The binder covers an exposed β-strand edge and the neighbouring helix of its target, the UPF0102 protein Dvul_2148 from Nitratidesulfovibrio vulgaris. All structures and rankings here come from computation, not from measurement.

The target sequence is: MVDARHATGQHGEDEAAALLQRTGHRIIARNWRHGGLELDIICETGDTIVFVEVKTRAAHGLTSPTDALTHQKRHRLIRAARAWLAAADAWDRACRFDLVCVTQRGATCTLEHITDAFDLTETLGGGDTSWQPW

The starting design, an 88-residue minibinder, is: MRRPEQRYTFYLTVPDPDSGREVLLEIRVRENRRTGELEVAHRDVDTGEVLVMPADEFAERYDVEWSLEDFVRIADGLERSRIEDRRR

The binder's first strand and the loop before it pair with the target's edge through backbone hydrogen bonds to target Cys109, Leu111, His113 and Thr115, while binder side chains reach Leu19, Arg22 and Thr23 on the target helix. Each candidate makes one substitution in the best design so far and is compared with it. A substitution is carried forward only if the candidate ranks higher.

What does Q6R do in the loop before the binder's first strand, where Gln6 hydrogen-bonds to the backbone of target Asp116 and Ala117?

The candidate ranks about the same, so the starting design stays. Arg6 makes the same hydrogen bonds and also rests against target Ile114. Both side chains are flexible hydrogen-bond donors, which may let one stand in for the other.

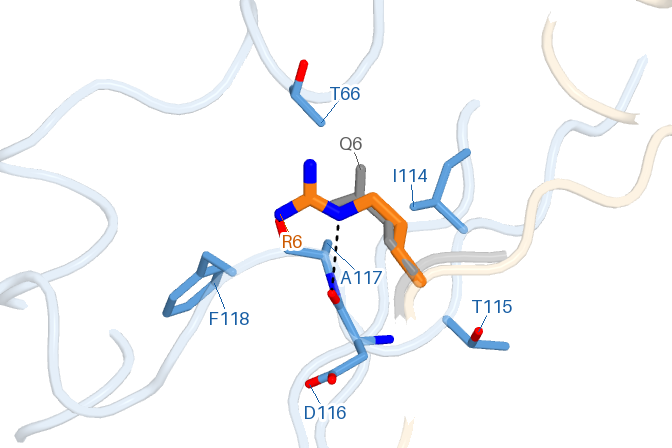
Q6R is shown with the old side chain gray, the new one orange, and target residues, including Ile114, Asp116 and Ala117, blue. These views use one predicted model apiece and draw its polar contacts as dashes; the text follows the consensus of the predictions, so the two can differ.

Binder Val64, in a loop, only grazes target Thr108. How does V64N fare?

The ranking hardly moves. Asn64 finds no lasting contact, and the binder shifts on the target. The valine probably contributes too little for its loss to matter.

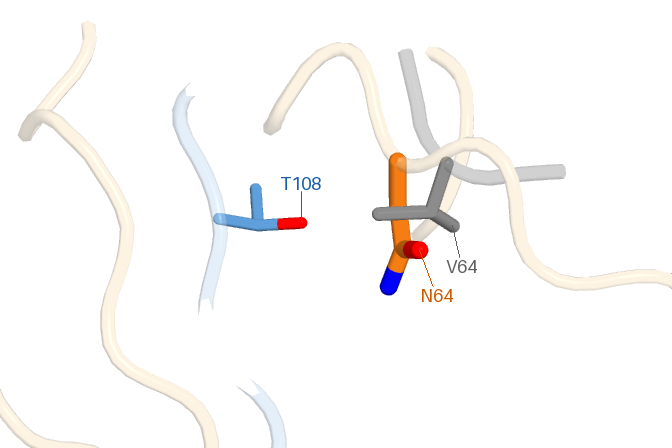
V64N is shown beside target Thr108.

In the binder's first strand, Phe10 lies against target Glu112. What follows from F10H?

This candidate ranks about level with the starting design. His10 also lies against Glu112, suggesting that a smaller, more polar ring can serve the same purpose.

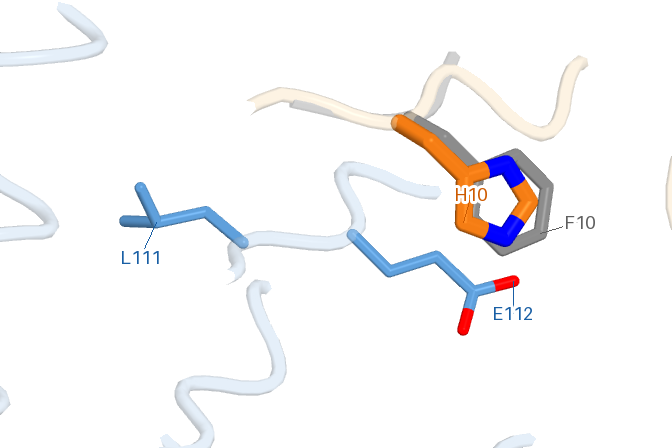
F10H appears with target Leu111 and Glu112.

Gly77, in the binder's second helix, has no consistent contact with the target. Where does G77Q rank?

It ranks higher and becomes the best design so far. Gln77 brushes target Ser64 and Pro65, while binder Gln6 loses its hydrogen bond to target Ala117. Such light contact may be only part of the reason: glutamine favors a helix much more than glycine does, so it may also steady the binder's fold.

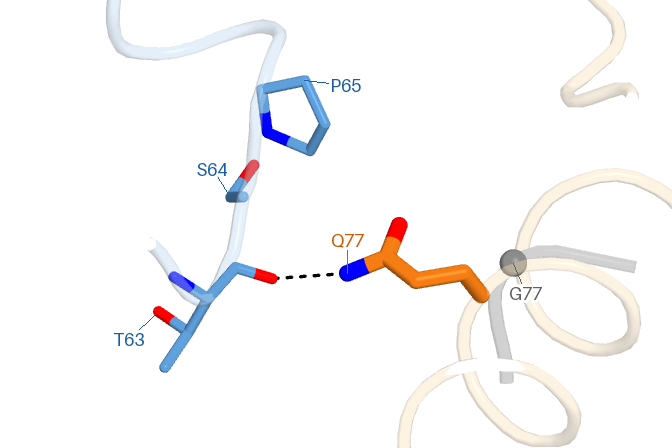
G77Q is shown near target Thr63, Ser64 and Pro65.

How does W66Y compare, given that Trp66, in a binder loop, only skims target Thr110?

The candidate ranks lower, although Tyr66 meets target Leu62, Arg105 and Thr110 and hydrogen-bonds to the threonine. The added contacts do not explain the drop. One possibility is that taking the hydroxyl out of water costs more than its new bond returns.

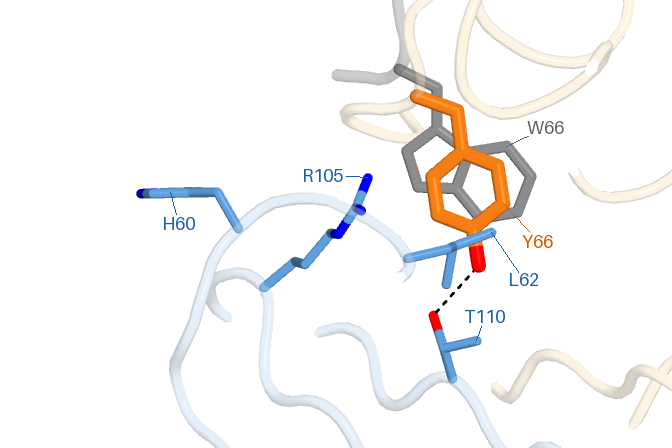
W66Y appears among target His60, Leu62, Arg105 and Thr110.

Tyr11, in the binder's first strand, pairs its backbone with target Leu111 and nestles against target Leu19, Thr23 and Leu111. What happens with Y11M?

It ranks far lower, and the prediction no longer places the binder reliably. The broad tyrosine ring spans the target's helix and strand, and a thin, flexible methionine probably cannot fill that space, even though it is hydrophobic.

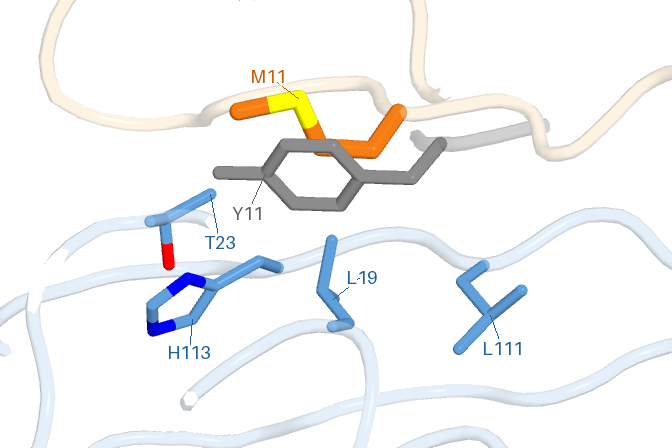
Y11M is shown with target Leu19, Thr23, Leu111 and His113, the old binder overlaid on the new pose.

Binder Asp46 forms a salt bridge from its loop to target Arg22. What is the effect of D46Y?

The result ranks lower. Tyr46 lies along Arg22 and hydrogen-bonds to it, but the charge pairing is gone, as is the backbone hydrogen bond from binder Glu65 to target Arg105. A neutral ring seems a poorer partner for this arginine than a carboxylate.

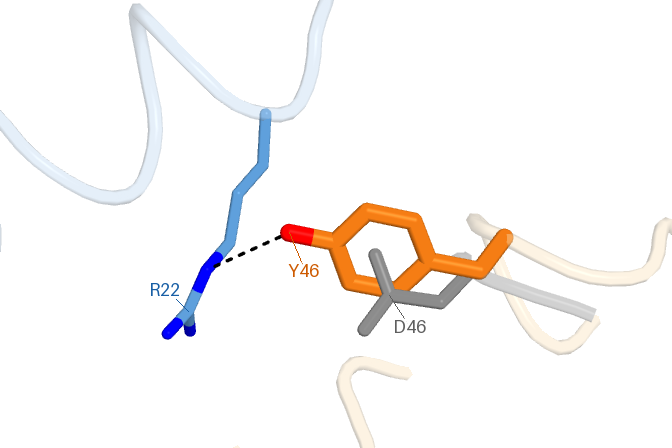
D46Y is shown next to target Arg22.

In the best design so far, binder Arg3 sits in the N-terminal loop without a stable target partner. How does R3L turn out?

It ranks far lower. Leu3 has no stable partner either, but the binder shifts, and its residues 5 to 7 lose hydrogen bonds to target Thr115 and Asp116 while other contacts form. Contacts at position 3 do not explain the loss; an indirect effect of charge or loop shape is possible.

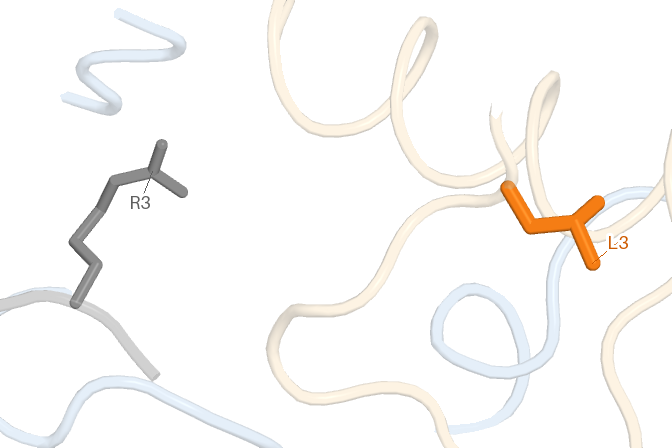
R3L is shown with the old binder overlaid on the new pose and no target residue near enough to draw.

Pro15, at the end of the binder's first strand, rests on target Ala107. What comes of P15V?

Valine leaves the design ranked lower. It touches target Arg5 instead of Ala107. Proline's ring restricts the backbone, and it may hold the strand end in a shape that suits this target loop.

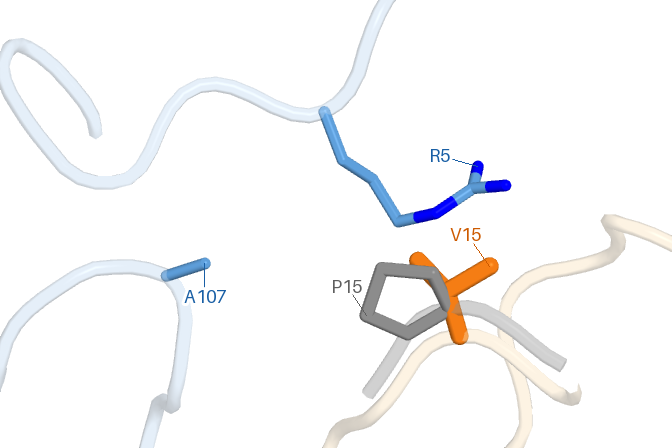
P15V appears with target Arg5 and Ala107.

Binder Arg7, just before the first strand, hydrogen-bonds to target Thr115 through its backbone. How does R7I rank?

There is little change. Ile7 keeps the same bonds, probably because they use main-chain atoms that both residues share.

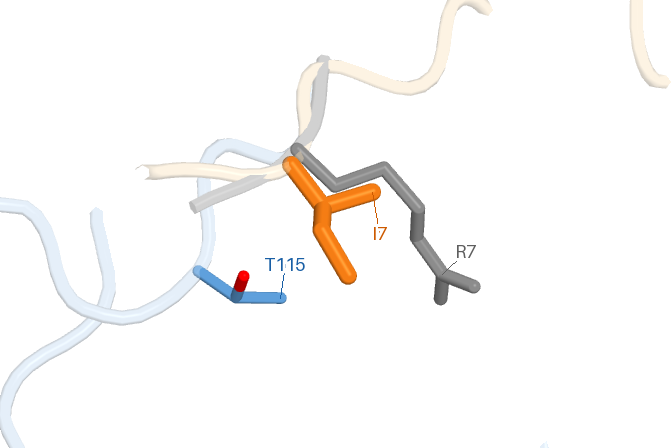
R7I is shown beside target Thr115.

What happens when P15W replaces the binder's Pro15, which touches target Ala107, with a large aromatic residue?

The candidate ranks lower. Trp15 loses the Ala107 contact and settles on nothing else in the target. With valine also falling short, proline's compact, constrained shape seems to count for more than hydrophobic bulk.

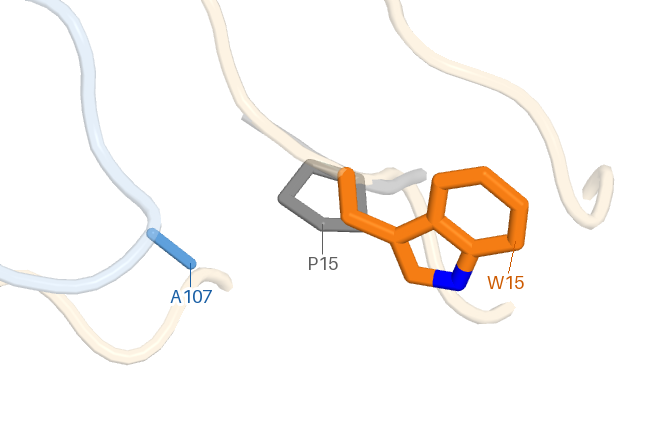
P15W is shown near target Ala107.

How does W66M fare at the binder loop position where tryptophan lightly touches target Thr110?

It ranks about even with the best design so far. Met66 leans on target Arg105, so the large indole ring appears dispensable, though exchanging it brings no clear benefit.

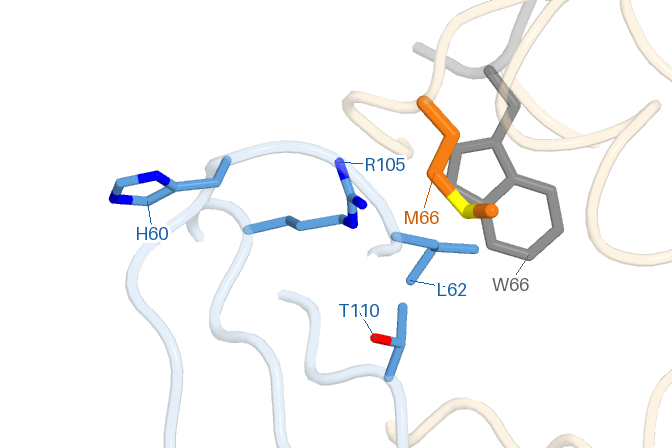
W66M appears with target His60, Leu62, Arg105 and Thr110.

Thr13, in the binder's first strand, pairs backbone to backbone with target Cys109, and its hydroxyl also bonds to that residue's backbone. What does T13I do?

The design ranks higher, and T13I is carried forward with G77Q. Ile13 keeps the backbone pairing and trades the hydroxyl bond for packing against target Cys109 and Leu111. Like threonine, isoleucine is β-branched and suits a strand, but its nonpolar side chain probably covers this hydrophobic patch better.

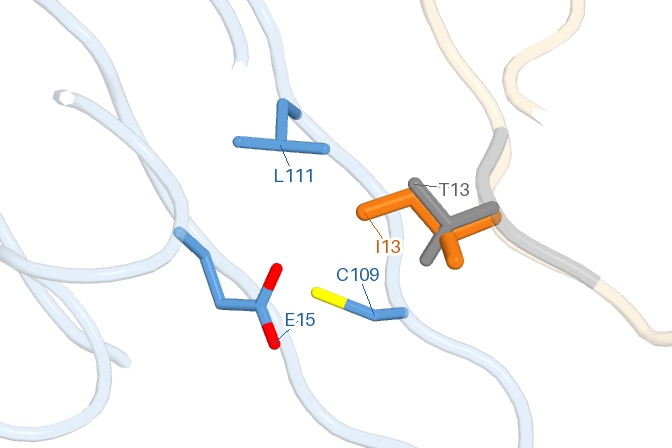
T13I is shown with target Glu15, Cys109 and Leu111, the old binder overlaid on the new pose.

Where does Y11L rank, with leucine replacing the binder ring that contacts target Leu19, Thr23 and Leu111?

It comes out far lower. Leu11 keeps the backbone bond to target Leu111, but its side chain reaches only target Leu19, and binder Leu24 loses its own contact with that residue. As with methionine, the likely problem is that a smaller, nonaromatic side chain cannot bridge helix and strand.

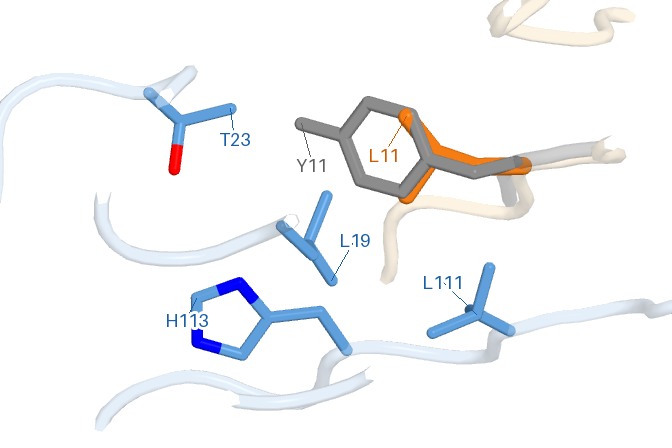
Y11L appears among target Leu19, Thr23, Leu111 and His113.

Pro4, in the binder's N-terminal loop, makes glancing contact with target Asp119. What follows from P4S?

The ranking is essentially unchanged. Ser4 has no persistent target contact, while binder Arg3 gains a salt bridge to target Asp116. This loop apparently does not depend on proline's rigidity.

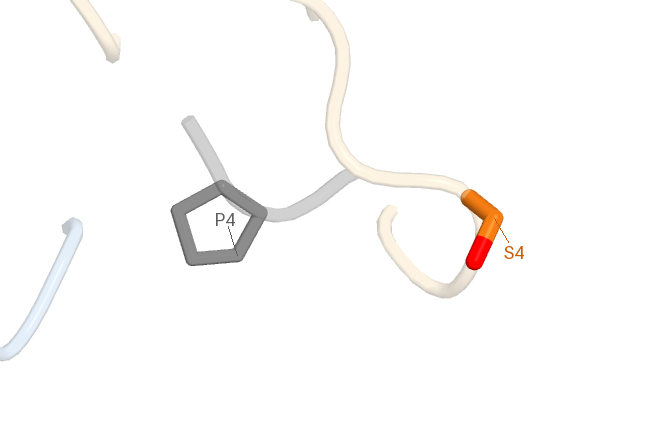
P4S is shown with the old binder overlaid on the new pose and no target residue within drawing range.

With G77Q and T13I in place, the binder's loop residue Gln6 lies against target Ile114. What does Q6R do in this setting?

It ranks slightly higher and is kept. The backbone of Arg6 hydrogen-bonds to target Thr115, while binder Arg7 loses a similar bond. That exchange does not clearly explain the small gain. Since Q6R makes little difference in the starting design, its effect may depend on how the loop sits.

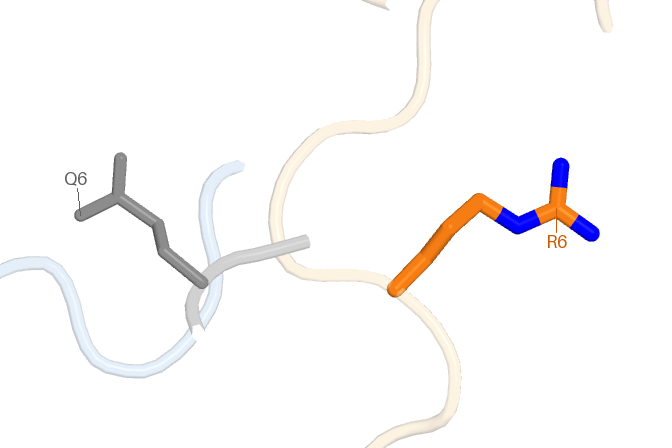
Q6R is shown with the old binder overlaid on the new pose and no target residue close enough to include.

Binder Glu65, in a loop, hydrogen-bonds through its backbone to target Arg105. How does E65D compare?

The two rank about the same. The binder shifts, but Asp65 retains the bond. Shortening the side chain probably matters little when the charge is preserved and the contact uses the main chain.

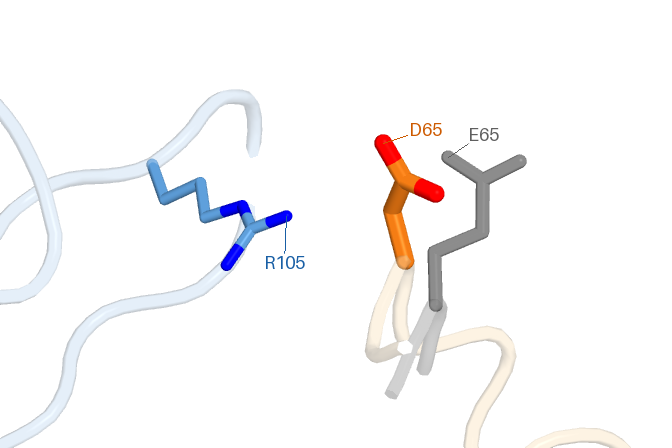
E65D is shown beside target Arg105.

Binder Trp66 now sits at the fringe of target Arg105, Thr108 and Thr110. What is the result of W66F?

The candidate ranks neither clearly higher nor lower. Phe66 settles against Arg105 and Thr110 as the binder shifts. Tolerance of phenylalanine and methionine points to the hydroxyl as tyrosine's possible liability, although the surrounding design has changed since that comparison.

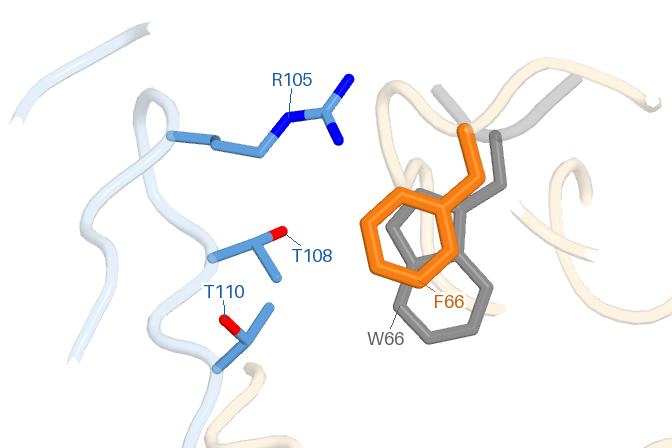
W66F appears with target Arg105, Thr108 and Thr110.

Asp63, in a binder loop, makes no regular contact with the target. How does D63L fare?

Its rank stays about level. Leu63 also stays free of the target, although the binder moves and contacts change elsewhere. A hydrophobic side chain presumably offers little without a surface to bury it against.

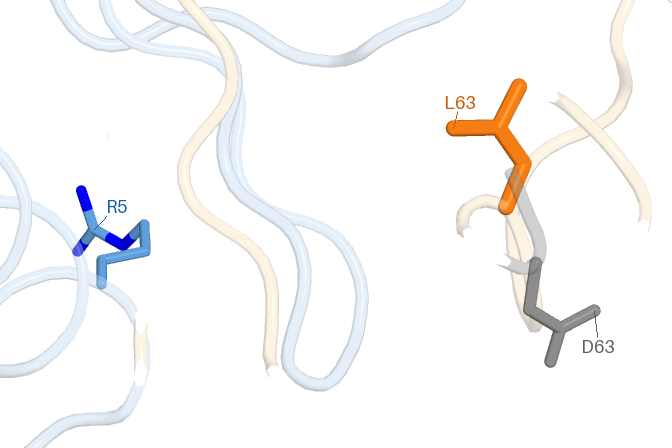
D63L is shown with target Arg5.

The best design overall combines Q6R, T13I and G77Q. It ranks far higher than the start, and its interface is predicted with confidence.

Its sequence is: MRRPERRYTFYLIVPDPDSGREVLLEIRVRENRRTGELEVAHRDVDTGEVLVMPADEFAERYDVEWSLEDFVRIADQLERSRIEDRRR

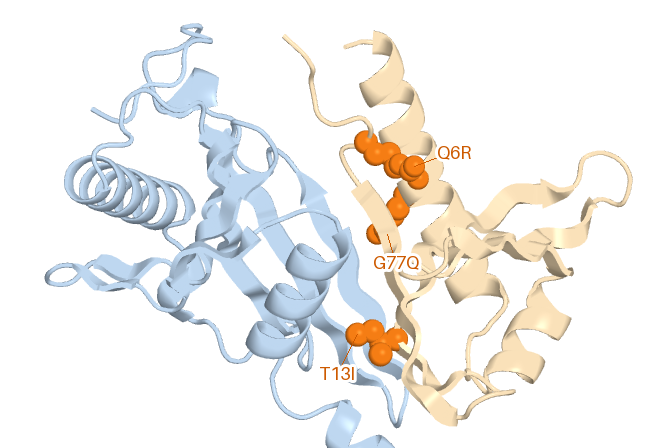
The final complex has the target in pale blue and the binder in pale orange, with side chains that differ from the start as orange spheres.

The predictions favor a binder that extends the target's sheet, with binder positions 7, 9, 11 and 13 pairing with the backbone of target Thr115, His113, Leu111 and Cys109. Along that binder strand, they favor tyrosine at 11 to span the target's helix and strand, a nonpolar β-branched residue at 13, and proline at 15. Binder Leu24 adds packing against the target helix, and an acidic residue at 46 suits target Arg22. Glutamine is preferred to glycine at helical position 77, and arginine has a slight, context-dependent edge at 6. The final model also has salt bridges from binder Asp70 to target Arg105 and from binder Arg88 to target Asp116, though no substitution tests them.

Binder positions 4, 7, 10 and 63 to 65 tolerate the substitutions tried, and 66 accepts methionine or phenylalanine. The predictions weigh most heavily against methionine or leucine at 11 and, for unclear reasons, leucine at 3. They also disfavor valine or tryptophan at 15 and tyrosine at 46 or 66, even where the new side chain makes fresh contacts.